# Recognizing a basic surface on a YlxR domain

The site on this YlxR domain-containing protein, from an Actinomycetes bacterium, poses a mixed chemical problem. It is rich in arginine, yet aromatic rings and other nonpolar groups lie among the charges, many of them on loops. A partner must make up for the water it strips from the charged groups while fitting their oily neighbors.

Target sequence: MPIPIRSCIACRKRENYSELLRVVRVGNQVLPDEDHRKFGRGAWLHRNCFDLAKERRSFQRAFRTDESLSMEPLEKFLNN

Starting minibinder, 73 residues: SIEEYEEYYQRARRDKRFRRKFMRIVRRIYRRLGMLAPLPSEKEFAEAPDGVDPLPLSLSNYFSEEDYRELEQ

Here is the predicted structure of the unmutated complex.
């Protein structure tokens, strides 16, 4: 049985899910979901594709919103 | 197992009849866990691109052997 494969929302490359970070929208914020336990619509992203995802509006597309999203929680997580 | 879950998850994405069964089980799990978070519609589930998961991967931890047997019927 195959291991789950997911695509990075920014660069669109397919990876073993363990190579990607899952993120979830909660209200206006995009939060990291390291243990995959946050319910709701999730998206998958290479940790090093954060700037590319912002440039391409990948989060807005993934979460189907034109509203401004705060990436601050995710950005702080990634810069640790 | 996560691999077993993934196989059924992907079948549910491709097959409308199987999707109804799969989502029925997911709804039952959400209710059992007391979750009030909205479930995706069947359309939302089917149309999500690979980079987007309408359901958390951790659901694999909540499918019982009976749930899997139900899916095979």
């Amino acid at each position: 049985m195959p291991i789950p494969i997911r695509s990075c929302i920014a660069c669109r490359k397919r990876e073993n899910y363990s190579e990607l970070l899952r993120v979830v929208r909660v209200g206006n914020q995009v939060l990291p979901d390291e243990d995959h336990r946050k319910f709701g619509r999730g998206a998958w992203l290479h940790r090093n594709c954060f700037d590319l995802a912002k440039e391409r509006r990948s989060f807005q597309r993934a979460f189907r919103t034109d509203e401004s999203l705060s990436m601050e929680p995710l950005e702080k997580f990634l810069n640790n | 197992s996560i691999e077993e879950y993934e196989e059924y998850y992907q079948r549910a994405r491709r097959d409308k009849r199987f999707r109804r069964k799969f989502m029925r089980i997911v709804r039952r799990i959400y209710r059992r866990l007391g979750m009030l978070a909205p479930l995706p519609s069947e359309k939302e589930f089917a149309e999500a691109p690979d980079g987007v998961d309408p359901l958390p991967l951790s659901l694999s931890n909540y499918f019982s052997e009976e749930d899997y047997r139900e899916l095979e019927q």

All structures and binding effects described here are computed, and none is measured. Swaps are made in the binder, and residues belong to the binder unless labelled as the target's.

## The first and fourth helices and nearby loops

With I2Y+P56E in place, the binder is predicted to bind far worse than the starting design. Originally, Ile2 in the first helix rests against target Pro4 and Tyr17, while the loop residue Pro56 lies on target Phe39. The candidate has no reliable modelled placement, so its contacts are unknown. Crowding by tyrosine or loss of proline's rigid, nonpolar ring could be responsible.

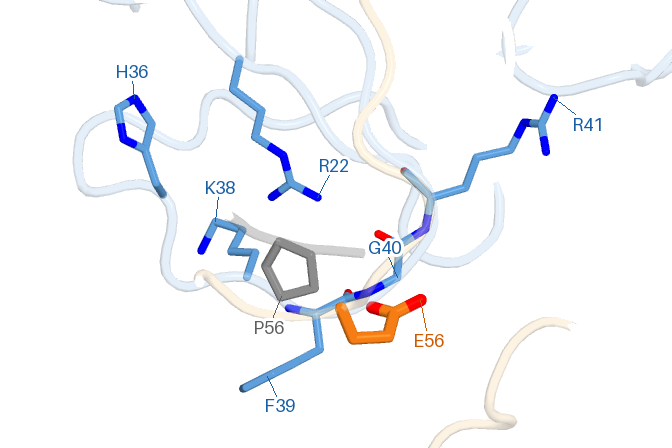
P56E is overlaid on the earlier pose, with the old side chain gray, the new one orange, and target residues including Lys38, Phe39 and Arg41 blue. Dashes in these pictures mark polar contacts in a single prediction; some don't hold up in repeat predictions, and the text doesn't count them.

Upon Y62H, the complex is expected to form about as readily as before. Tyr62, in the fourth helix, only grazes target Arg37, and histidine makes no lasting contact, which suggests a peripheral position. The swap is not kept.

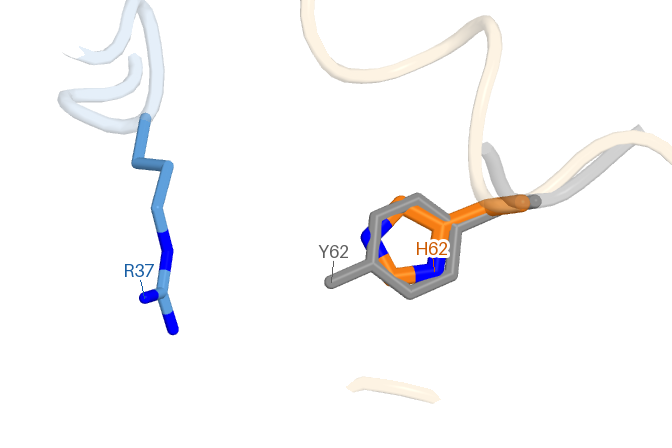
Y62H is shown with target Arg37.

With S58Y in place, the binder roughly matches the running best in predicted binding. Ser58, also in the fourth helix, hydrogen-bonds to the backbone of target His36 and leans on target Arg37. Tyrosine directs both packing and hydrogen bonding to that arginine, apparently an even trade. Serine stays.

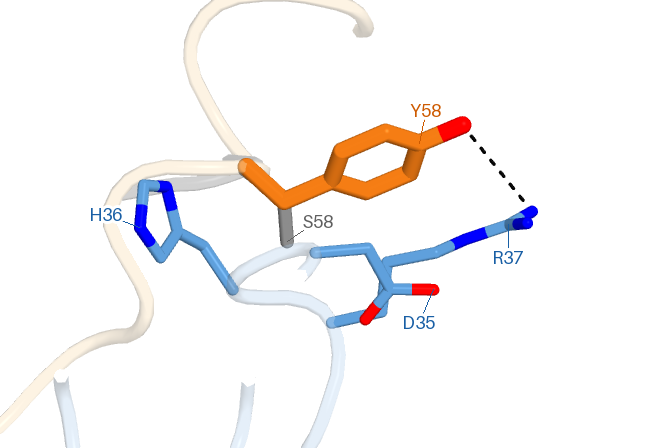
S58Y is shown beside target Asp35, His36 and Arg37.

The E6L+E7W variant is computed to bind far worse. In the first helix, Leu6 keeps the contact with target Pro4 and adds target Tyr17, but cannot form glutamate's salt bridge to target Arg6. Trp7 covers target Met1 and Pro2, where Glu7 only brushed the methionine, while Ile2 and Glu3 lose some packing. The added nonpolar surface seems a poor return for these losses, though neither swap is tested alone.

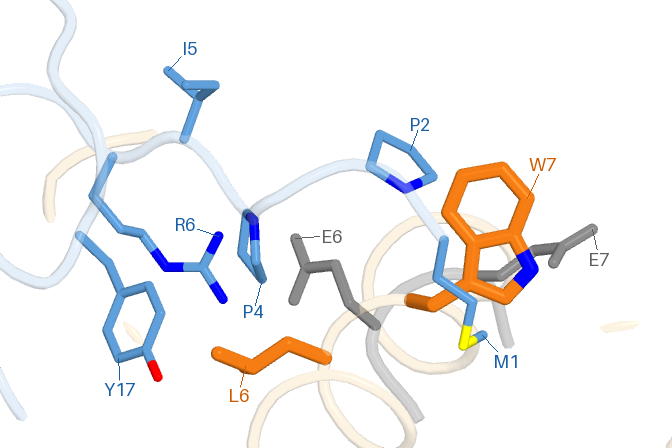
E6L+E7W is shown with target Met1, Pro2, Pro4, Arg6 and Tyr17.

L57I makes the binder stickier toward the target in the prediction, and becomes the running best. Leu57, in the fourth helix, sits among target Pro4, Tyr17 and Trp44. Isoleucine keeps these partners and adds target His36, although Ser58 slips off target Arg37. Branching closer to the backbone may fit the ring-lined patch better in this setting.

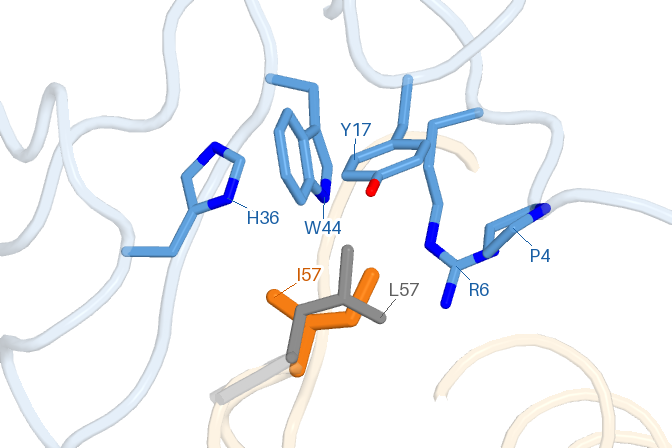
L57I is shown among target Pro4, Tyr17, His36 and Trp44.

With P54M+I57L+S64G in place, the binder is predicted to bind better still. Pro54, in a loop, has no stable partner, whereas methionine lies against target Arg41, plausibly using the arginine's hydrocarbon stem. The restored Leu57 gives up target His36, and loop position 64 makes no lasting contact either way. Elsewhere, Asp53 gains a salt bridge to target Arg22, and Pro38 meets target Phe39 as Leu59 leaves it. No single swap can take the credit, and all three are carried forward.

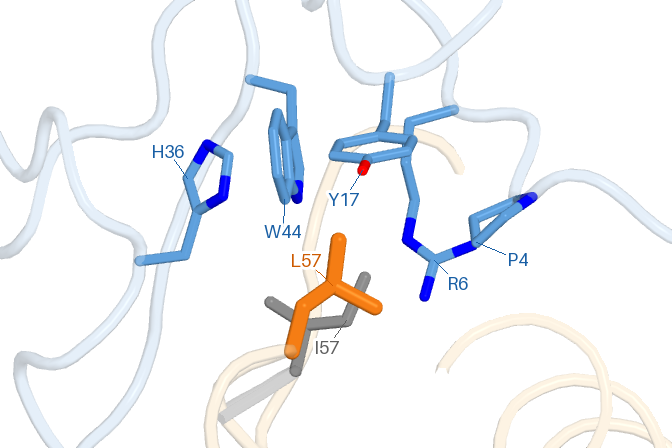
I57L is shown among target Pro4, Tyr17, His36 and Trp44.

Upon Y5F, the complex is expected to form less readily. Neither ring at this first-helix position holds a contact with the target. Pro38 leaves target Phe39 and Pro56 meets target Lys38, but these shifts do not clearly explain why removing a hydroxyl matters.

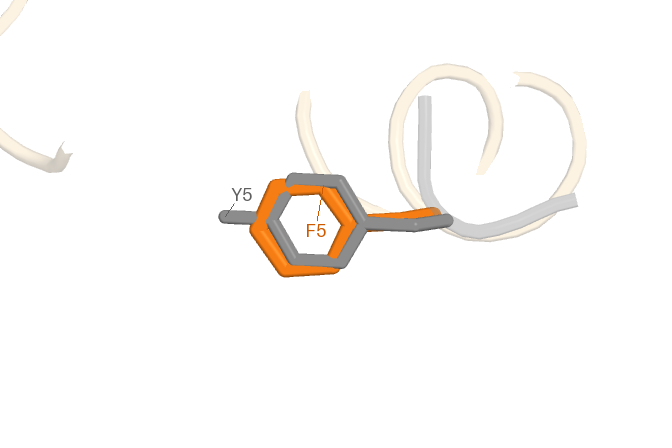
Y5F is shown with no target residue close enough to draw.

With E47D+L57A in place, predicted binding falls far below the running best. Glu47, in the third helix, only skims target Arg64, and the shorter aspartate loses that touch. Ala57 retains target Tyr17 but no longer reaches target Pro4 or Trp44, and Ile2 and Pro38 also lose packing. An underfilled nonpolar patch is the likelier cause, though the pairing leaves this unproven.

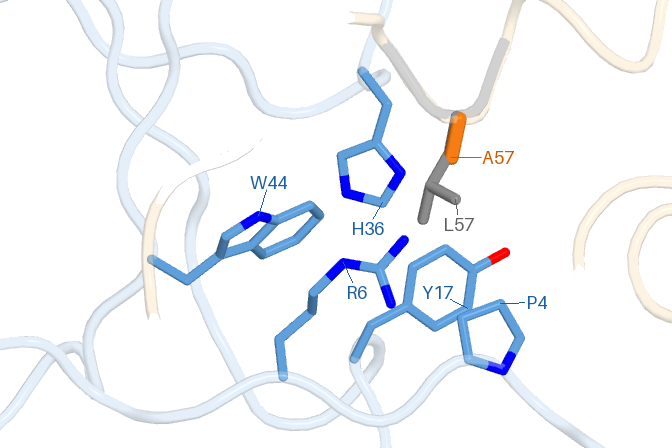
L57A is shown with target Pro4, Tyr17, His36 and Trp44.

## The target's amino terminus and Phe39 loop

The E3L+P38Y variant is computed to bind better and becomes the running best. In the first helix, Glu3 lies against target Met1 and Pro2, whereas leucine meets target Met1 and Ile3, a natural match of oily side chains. In the loop, Tyr38 keeps proline's contact with target Phe39 while offering an aromatic ring. Either swap could supply the gain, which comes although Asp53 loses its salt bridge to target Arg6 and Leu57 leaves target Pro4.

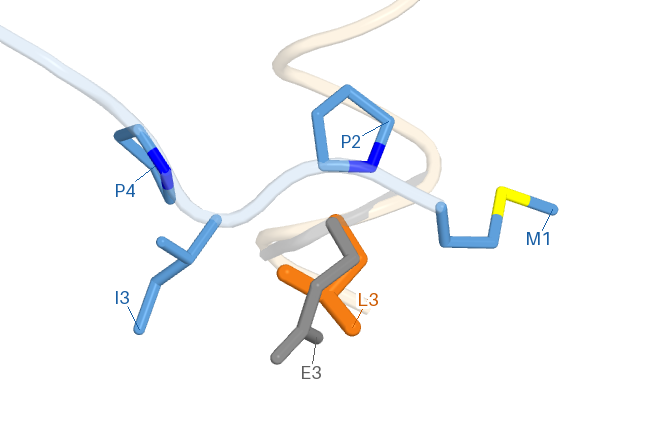
E3L is shown beside target Met1, Pro2, Ile3 and Pro4.

M35G leaves the modelled binder about as sticky as before. The loop residue Met35 rests on target Phe39, which glycine hardly reaches. Leu33 now meets that ring and may compensate. Methionine is retained.

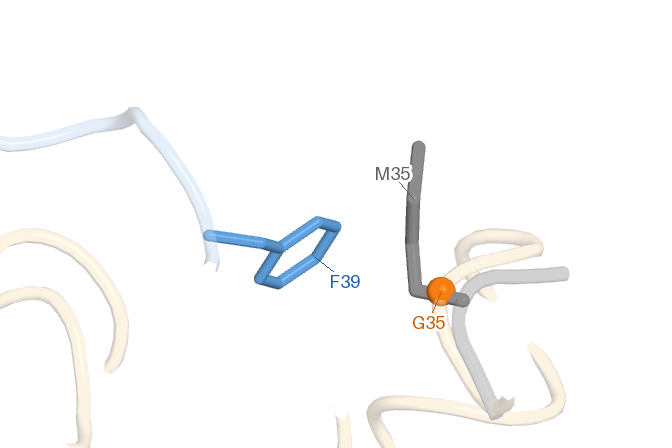
M35G is shown with target Phe39.

With E6W in place, the binder is predicted to bind far worse. Tryptophan spreads over target Pro4, Ile5 and Arg6 but forfeits glutamate's salt bridge to that arginine. Asp53 picks up the pairing yet stops packing against target Trp44, and Asp50 loses its salt bridge to target Arg12. This lone swap suggests that broader contact cannot replace a well-placed negative charge, although bulk may also disturb the fit.

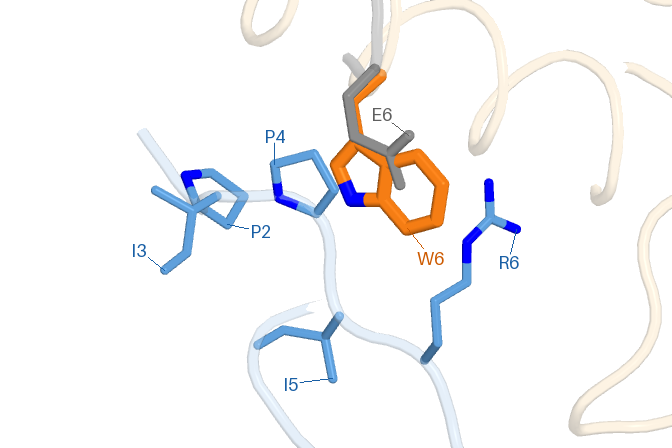
E6W is shown beside target Pro4, Ile5 and Arg6.

Upon E7R, the complex is expected to form about as readily. Neither side chain engages the target steadily, which probably explains why a charge reversal right beside Glu6 is tolerated. Glu7 stays.

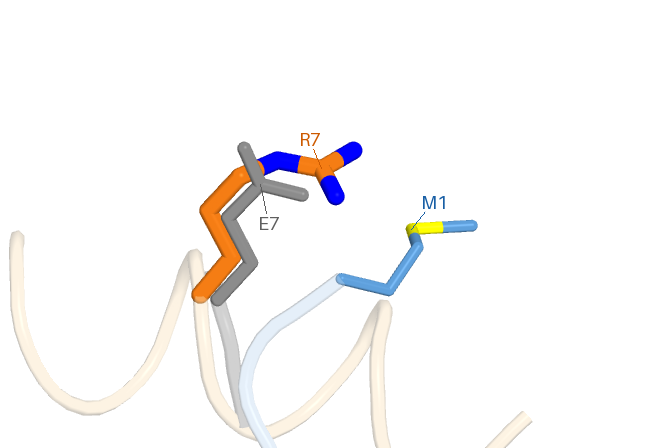
E7R is shown with target Met1.

## Around the target's Tyr17 and Trp44

With E6L+L55Y+L57R in place, the binder is predicted to fall far short of the running best. Beforehand, Glu6 pairs with target Arg6, the loop residue Leu55 brushes target Arg22, and Leu57 sits against target Tyr17 and His36. The candidate cannot be placed with confidence. Removing an acid and adding a base near so many arginines is plausibly unfavorable, but the effects cannot be separated.

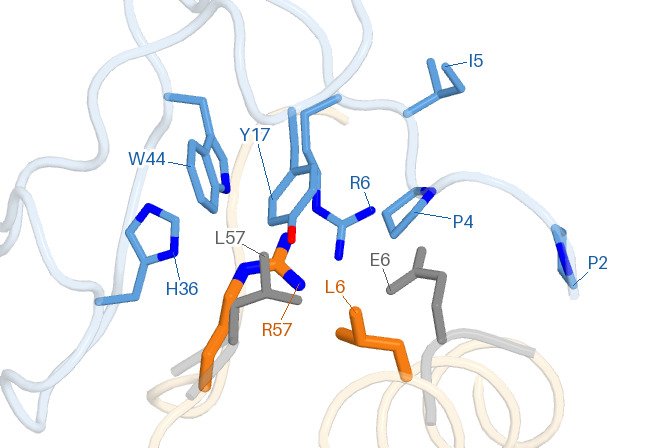
L57R and E6L are shown with target Pro4, Arg6, Tyr17, His36 and Trp44.

The I2E+V52T variant is computed to bind worse. Glu2 stays against target Tyr17 and hydrogen-bonds to it, but loses isoleucine's contact with target Pro4. In the loop, Thr52 keeps target Ala62 but loses valine's contact with target Arg41, while Asp53 shifts its packing from target Trp44 to target Gly42. Both swaps add polarity, and the new hydrogen bonding may not repay the cost of shedding water.

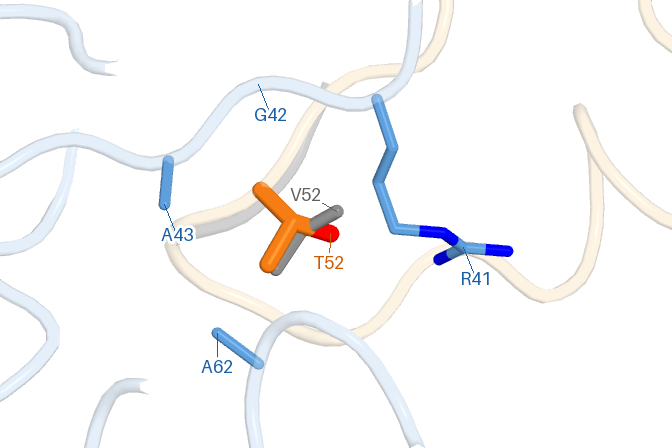
V52T is shown with target Arg41, Gly42, Ala43 and Ala62.

L3F+E6K renders the binder far less sticky in the prediction. Leu3 ordinarily fits against target Met1 and Ile3, and Glu6 pairs with target Arg6, but no dependable arrangement emerges for the candidate. Repulsion between lysine and that arginine would agree with the other results at position 6, although the larger Phe3 may contribute.

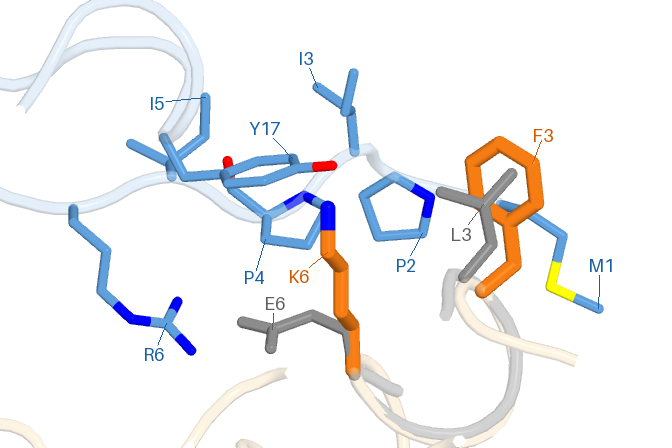
L3F+E6K is overlaid on the earlier pose beside target Met1, Ile3, Pro4 and Arg6.

With Y30F+Y38Q+L57I in place, the binder is predicted to bind worse. Phe30, in the second helix, preserves tyrosine's contact with target Phe39, but Gln38 scarcely reaches that ring. Ile57 keeps target Tyr17 and exchanges target His36 for target Arg6 and Trp44. Since L57I alone is favorable in an earlier setting, suspicion falls on the lost ring at position 38, though nothing isolates it.

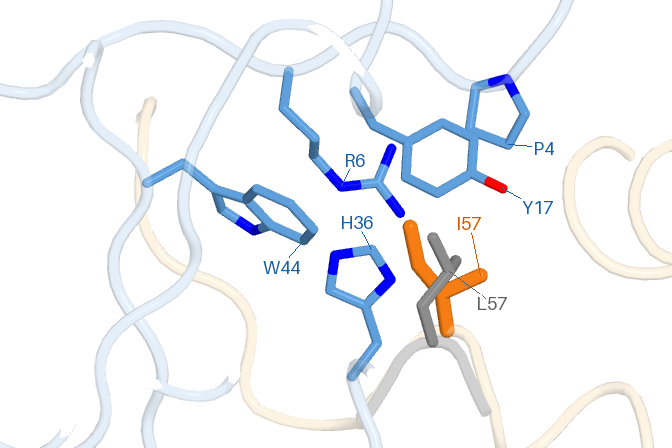
L57I is shown with target Arg6, Tyr17, His36 and Trp44.

## The interface as a whole

The best design overall carries E3L+P38Y+P54M+S64G. It is predicted to bind far better than the starting design, and its interface is modelled with confidence.

Final sequence: SILEYEEYYQRARRDKRFRRKFMRIVRRIYRRLGMLAYLPSEKEFAEAPDGVDMLPLSLSNYFGEEDYRELEQ

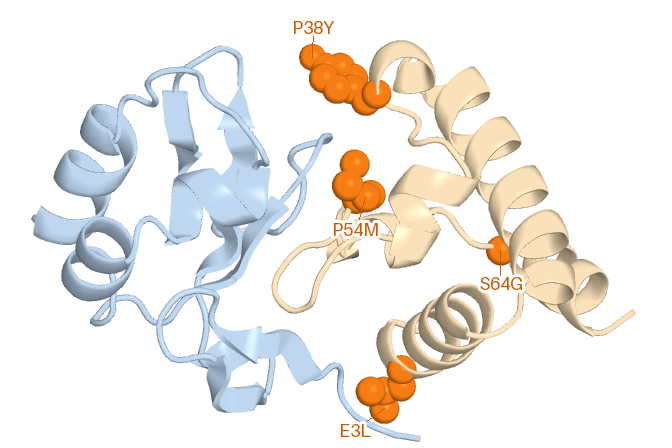
The final complex shows the target in pale blue and the binder in pale orange, with side chains that differ from the start as orange spheres.

The predictions favor acids placed opposite particular arginines. Glu6, facing target Arg6, has the strongest support, since every candidate replacing it fares far worse. Asp50 and Asp53 pair with target Arg12 and Arg22, though neither is varied. Backbone hydrogen bonds join Gly51, Asp53 and Ser58 to target Trp44, Gly42 and His36, respectively.

Around these polar anchors, the predictions favor nonpolar packing: Ile2 and Leu3 along the target's amino terminus, Val52 and Met54 beside target Arg41, leucine or isoleucine at position 57 against target Tyr17, and rings at positions 30 and 38 against target Phe39. Most of these preferences rest on combined swaps. Positions 7, 35, 58 and 62 tolerate the replacements tried. The changes to avoid are removing the acid at position 6, dropping the hydroxyl of Tyr5 and, less certainly, shrinking or charging position 57 or making the nonpolar contacts polar.